Student: A tyrosine on one of the target's helices meets three binder side chains at once: a lysine, an aspartate and a tryptophan. The target is the UPF0201 protein Msed_1787 from Metallosphaera sedula, and the design is a 65-residue minibinder.

Target: MTRIVVTAEIRPSEDEDKVKVAVANFFSFKSSKVEEGKYRLFVAESDTLSSLSKFHRVLREERILDAARKYLRRGIEGDRLTFMIHKQAAYVGKITFVDSENESPLGPITYTVFHRDLEAVVDWLAPRTSRGRPLWDNPMPED

Starting design: MKYEDLTEEEKKIIDKRAEELHKFLKKKEKEYKKEDPEAKGYKVLTPEKIAEKFADWQGPLLKNR

In silico complex, binder last:
Amino acid sequence: MTRIVVTAEIRPSEDEDKVKVAVANFFSFKSSKVEEGKYRLFVAESDTLSSLSKFHRVLREERILDAARKYLRRGIEGDRLTFMIHKQAAYVGKITFVDSENESPLGPITYTVFHRDLEAVVDWLAPRTSRGRPLWDNPMPED
Amino acid sequence: MKYEDLTEEEKKIIDKRAEELHKFLKKKEKEYKKEDPEAKGYKVLTPEKIAEKFADWQGPLLKNR
Repeated sequence: MTRIVVTAEIRPSEDEDKVKVAVANFFSFKSSKVEEGKYRLFVAESDTLSSLSKFHRVLREERILDAARKYLRRGIEGDRLTFMIHKQAAYVGKITFVDSENESPLGPITYTVFHRDLEAVVDWLAPRTSRGRPLWDNPMPED
Repeated sequence: MKYEDLTEEEKKIIDKRAEELHKFLKKKEKEYKKEDPEAKGYKVLTPEKIAEKFADWQGPLLKNR
């Protein structure tokens, strides 16, 4: 069963609606909530891979498939895929992967993907390329 | 909010944040080109363009300080 959770902190210096925009730029969530904690946490969720269609498209527009594949494959751990992107860069429309929370001022946007075949999800999102072209173009895996 | 509506002090803050993001994006551009030298689609926004976006994002909060 597919489940995707995307989170971003809402720091005191940030407008909640703009944090939502940063997340929405690459994730078509069905529901969201704000959790309390040290910092408020925007939590967006979906149960379909189609919610990542914008992410899939932008990776190709930026032509960063080989780099993205590296981050995504390293993010597979057990039953989930986890990776982070730069929140401020996301607000300006750029997918930019980070290795640690500290690389993204005010915290990153964190993706957690649960799916029966995470390798297929990564192969769908970020195929390897040769001479700037994807070596395969798999259809979106089933949910 | 538009960048030109900010005070000079607020502009200094926004410009610094925009420069910091710009430097990070340039670093990532070099990293991504290392993974695929033929990948030329990752275009780094200018500091000025970033500052315009940040004024919209953070400007209202600076004025409420």

How do they fit together?

Tutor: That tyrosine is target Y91, met by K53, D56 and W57 of the binder's second helix. The binder's first helix lies across target Y71, T96 and F97, and its connecting loop reaches target E62 and K94. These structures and all effects on binding are computed, so they are presumably reasonable guesses, but none is a measurement.

Student: What happens with F24Q and K43Y together in the binder?

Tutor: The mutant is predicted to bind slightly worse than the start. In the first helix, F24 rests against target H86, T96, V98 and E103, whereas glutamine hydrogen-bonds to H86 and the E103 backbone. In the loop, K43Y loses a backbone hydrogen bond to target K94. Either replacement could be responsible.

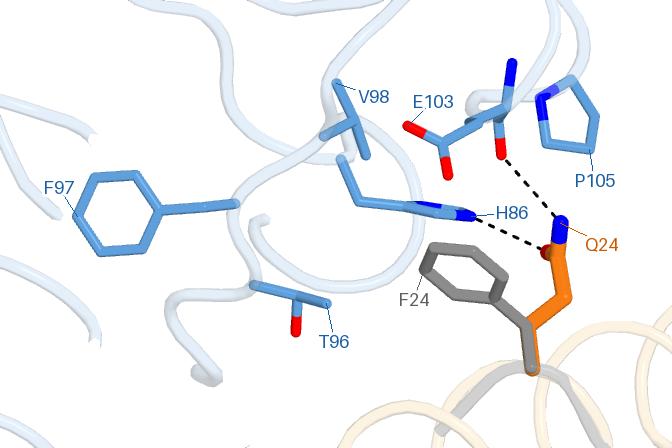
F24Q beside target H86, T96 and E103, with the old side chain gray, the new one orange and target residues blue. Here and below, any dashes link polar atoms that lie close in one sampled model; the text counts only contacts that most of the models share.

Student: And Y32D?

Tutor: It is predicted to impair binding slightly. This first-helix tyrosine lies against target I64 and A67 and hydrogen-bonds to the F97 backbone. Aspartate keeps only the I64 contact, and is probably too short and polar for this patch.

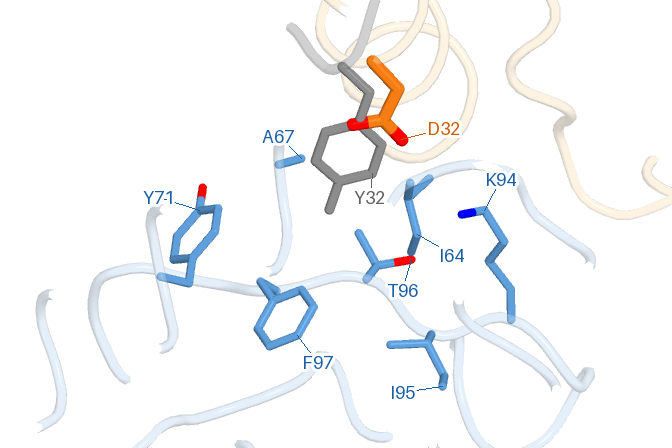
Y32D among target I64, A67 and F97.

Student: What about W57Y?

Tutor: This mutant is predicted to bind better and becomes the running best. Tryptophan touches target E14, K18, Q88 and Y91. Tyrosine gives up Q88 but adds a hydrogen bond to E14, which suggests that a ring with a polar tip suits this partly charged surface.

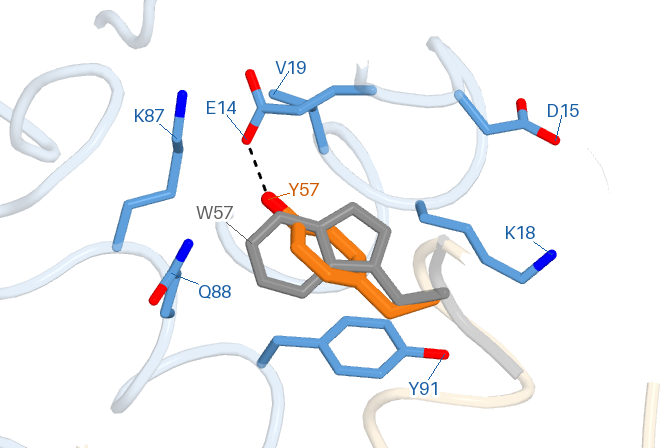
W57Y with target E14, K18, Q88 and Y91.

Student: With Y57 in place, what does Q58S do?

Tutor: Binding is predicted to be weaker. The second-helix glutamine hydrogen-bonds to the backbone of target S13, which the shorter serine hardly reaches.

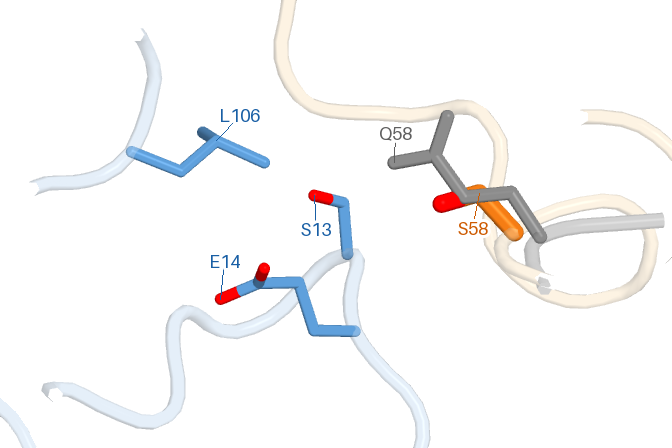
Q58S near target S13, E14 and L106.

Student: How does L45Y fare?

Tutor: It is predicted to bind worse. Either residue at this loop position touches target V92, but in the mutant, binder F24 leaves target V98 and E103, and binder Y42 loses its backbone hydrogen bond with target E62. The larger ring may shift how the binder sits.

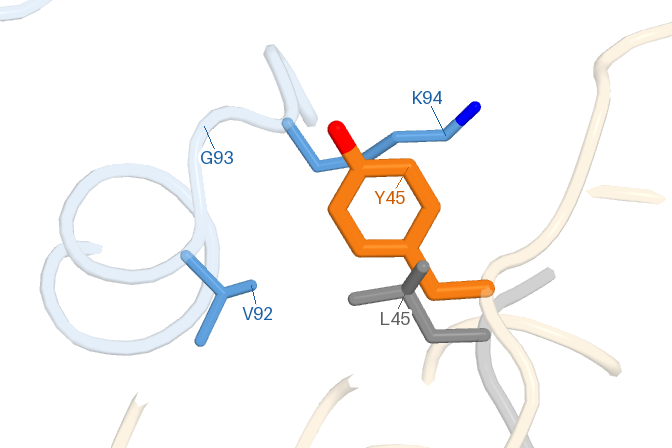
L45Y beside target V92 and K94.

Student: And Q58I?

Tutor: Predicted binding is about the same, so glutamine stays. Isoleucine also loses the hydrogen bond to target S13, so that loss alone cannot explain serine's result. Greater bulk may compensate, as may a new salt bridge between binder K27 and target E103.

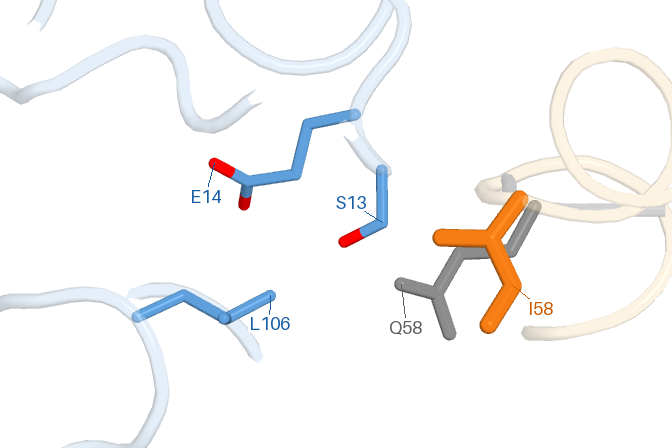
Q58I near target S13, E14 and L106.

Student: What does Y57K do?

Tutor: It is predicted to impair binding. Lysine stays against target Y91 and forms a backbone hydrogen bond with it, but loses tyrosine's contacts with target E14 and K18. Binder L45 and F54 also part from target V92 and Q88, respectively.

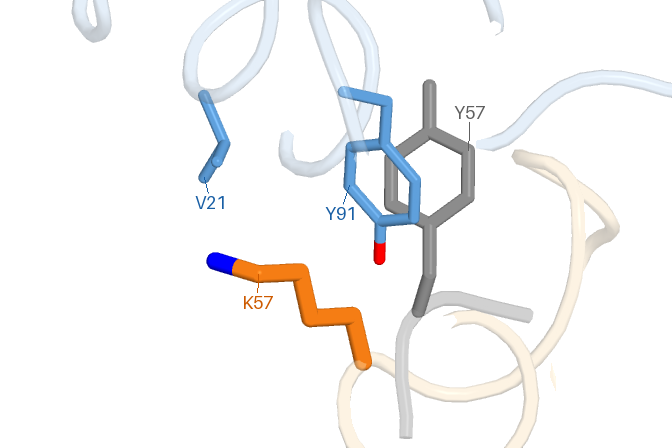
Y57K with target V21 and Y91, the old binder overlaid on the new pose.

Student: What about L61Y?

Tutor: The mutant is predicted to bind about as well, and is not kept. Leucine, in the second helix, touches target S13, E14 and D15, while tyrosine touches P12 and S13, apparently an even trade.

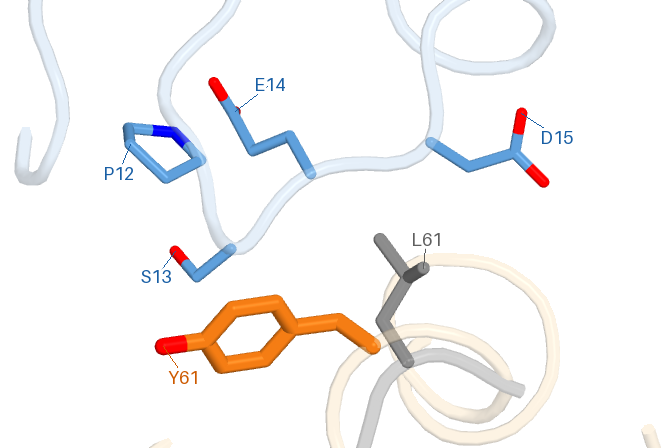
L61Y along target P12, S13, E14 and D15.

Student: And K28Q?

Tutor: It is predicted to bind more weakly. From the first helix, both residues touch target T96 and hydrogen-bond to Y71 and the F97 backbone, so the direct contacts don't explain it. The missing positive charge may matter, or binder Y42's lost hydrogen bonds to target E62 and T96.

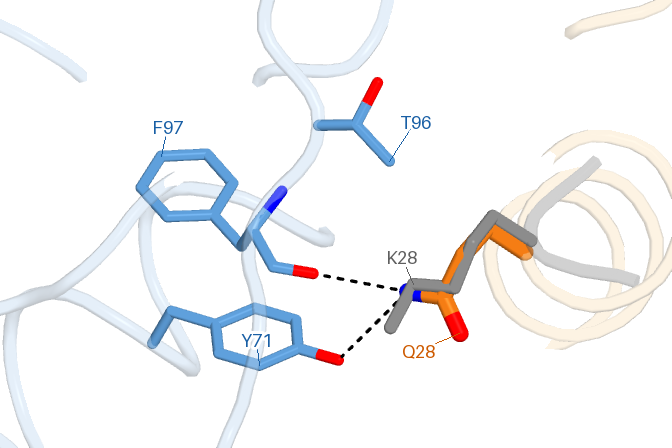
K28Q with target Y71, T96 and F97.

Student: What if P47I accompanies Y57K?

Tutor: Predicted binding is level with the running best, which stays. Position 47, in the second helix, has no lasting target contact either way. Lysine again loses target E14, but now makes backbone hydrogen bonds to both K18 and Y91. Since Y57K alone does worse, P47I seems to compensate indirectly.

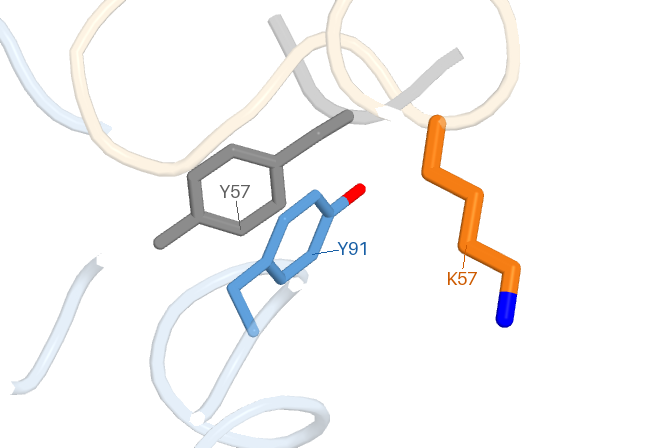
Y57K beside target Y91, with the old binder superimposed on the new pose.

Student: How about K43Y with D56E?

Tutor: Little change in binding is predicted, and neither is kept. The backbone hydrogen bond from position 43 to target K94 disappears again. Glutamate preserves aspartate's hydrogen bond to target Y91, but not the backbone one to K18. The binder's loop rearranges, with K40 replacing Y42 as the backbone partner of target E62, which may offset the losses.

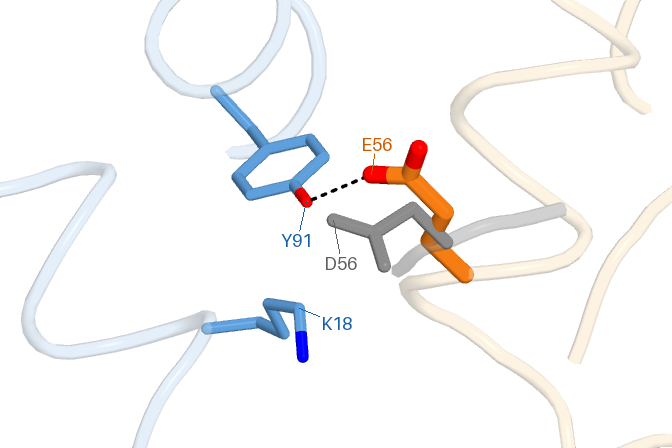
D56E with target K18 and Y91.

Student: And A39M with Q58Y?

Tutor: This mutant is predicted to bind far more tightly and becomes the running best. In the loop, alanine grazes target R63, and methionine only brushes E62, R63 and I64. At 58, tyrosine exchanges the hydrogen bond to target S13 for contact with the hydrophobic L106. A ring against leucine is a plausible gain, but neither replacement appears alone, so the credit cannot be divided.

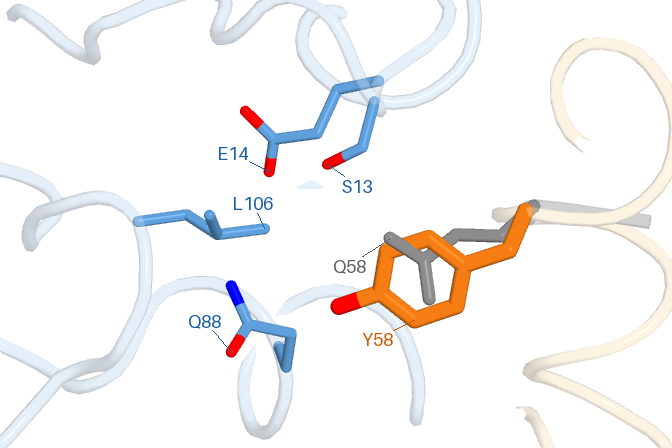
Q58Y among target S13, Q88 and L106.

Student: Carrying both forward, what does R17K do?

Tutor: It is predicted to improve binding and joins the running best. Neither residue at this first-helix position keeps steady contact with the target. Binder Y57 gains contact with target Q88, so the effect may be indirect.

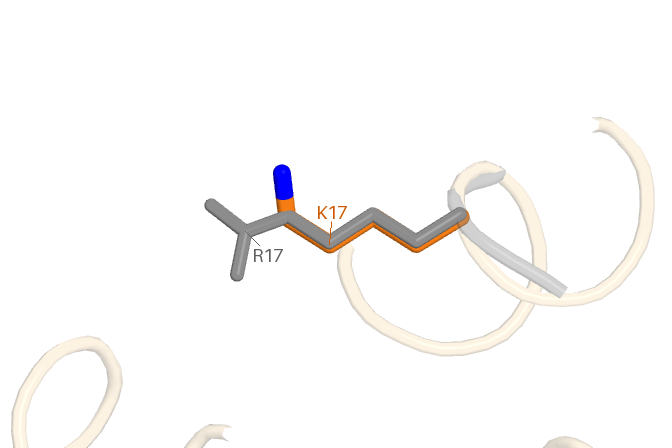
R17K, with no target residue close enough to draw.

Student: What about P60S?

Tutor: Binding is predicted to stay much the same, so proline remains. It sits in the second helix against target S13, E14 and D15, while serine merely skims D15. That packing seems dispensable.

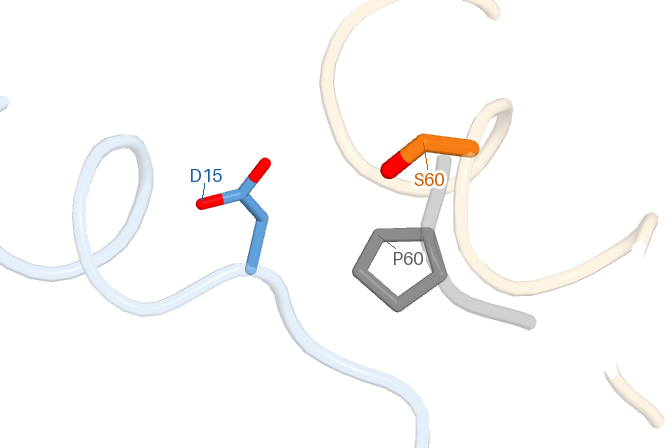
P60S near target D15, the old binder overlaid on the new pose.

Student: And K43E with Y58V?

Tutor: The pair is predicted to bind worse. Glutamate loses the backbone hydrogen bond to target K94. In the running best, Y58 touches target S13 and L106 and hydrogen-bonds to Q88, whereas valine retains only S13. Its shorter reach is a likely cost, though K43E may contribute.

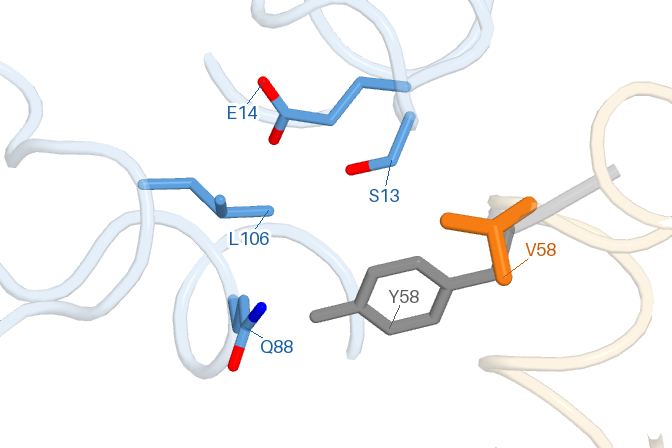
Y58V with target S13, Q88 and L106.

Student: How does P60R fare?

Tutor: It is predicted to bind about equally well, and is not adopted. Arginine loses target S13, keeps E14 and adds a backbone hydrogen bond to D15. It also approaches the like-charged target R40, so gains and costs may cancel.

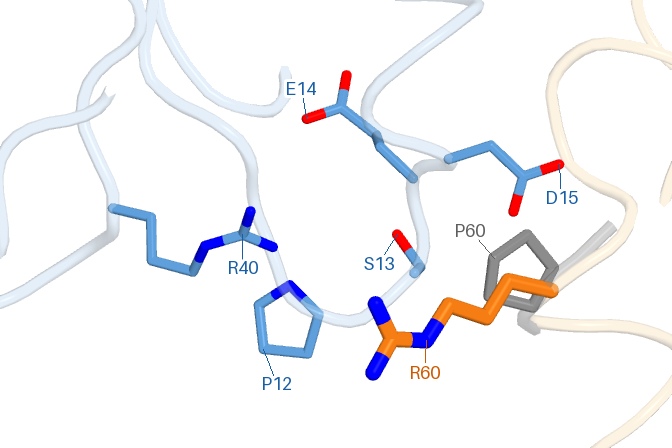
P60R near target E14, D15 and R40.

Student: What does E35I do?

Tutor: Predicted binding hardly moves, and glutamate stays. Isoleucine keeps this first-helix position against target D66 and A67 but loses the salt bridge to K70, which therefore appears not to be essential.

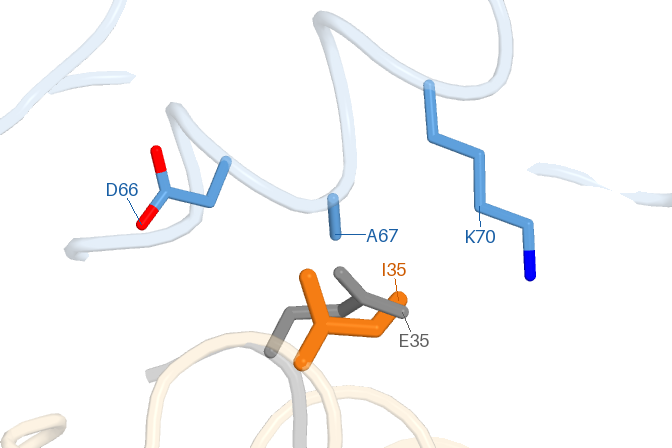
E35I beside target D66, A67 and K70.

Student: And Y32S with L45V?

Tutor: The mutant is predicted to bind worse, though with some doubt, and is not kept. Serine scarcely reaches target I64 and A67 and loses the hydrogen bond to F97. Valine leaves target V92 and only grazes K94. Both smaller side chains give up packing, so either could be the cause.

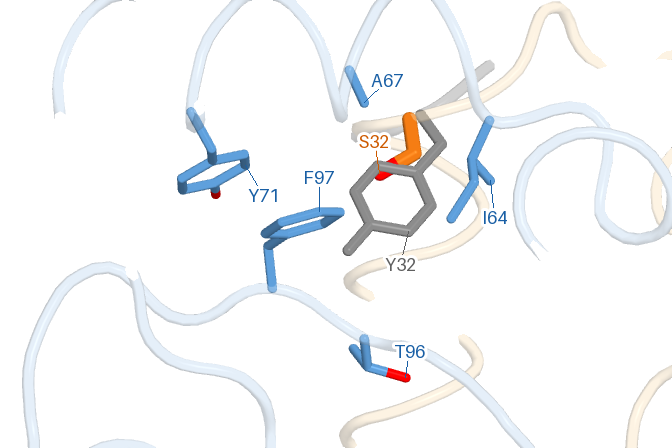
Y32S among target I64, A67 and F97.

Student: Which design is best overall?

Tutor: The one carrying R17K, A39M, W57Y and Q58Y. It is predicted to bind far better than the start, with a confidently modelled interface.

Final design: MKYEDLTEEEKKIIDKKAEELHKFLKKKEKEYKKEDPEMKGYKVLTPEKIAEKFADYYGPLLKNR

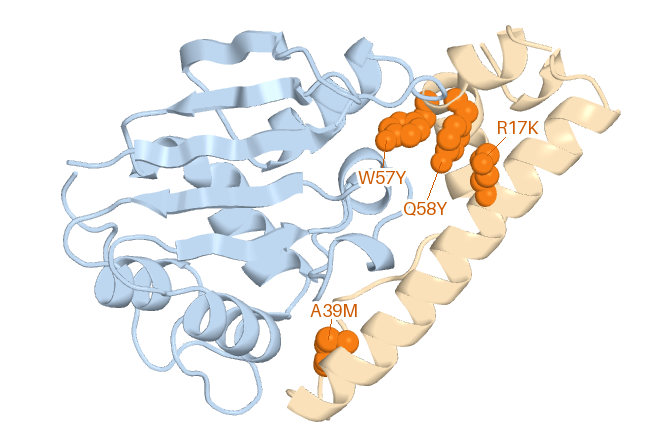
The final complex, with the target pale blue, the binder pale orange and side chains that differ from the start as orange spheres.

Student: So what does this target want from a binder?

Tutor: The predictions favor two neighboring tyrosines on the binder's second helix. Y57 lies against target K18 and Y91 and hydrogen-bonds to E14, while Y58 reaches target L106 and Q88, though its gain comes paired with M39. On the first helix, they favor lysine at 17, K28 by target Y71 and F97, Y32 over target I64 and A67, and possibly F24 against target H86 and V98. In the loop, the favored design keeps Y42 against target E62 and L45 on target V92.

Binder positions 35, 60 and 61 tolerate the replacements tried. The predictions argue against short polar residues at 32 or 58, glutamine at 28, tyrosine at 45, and lysine at 57 on its own.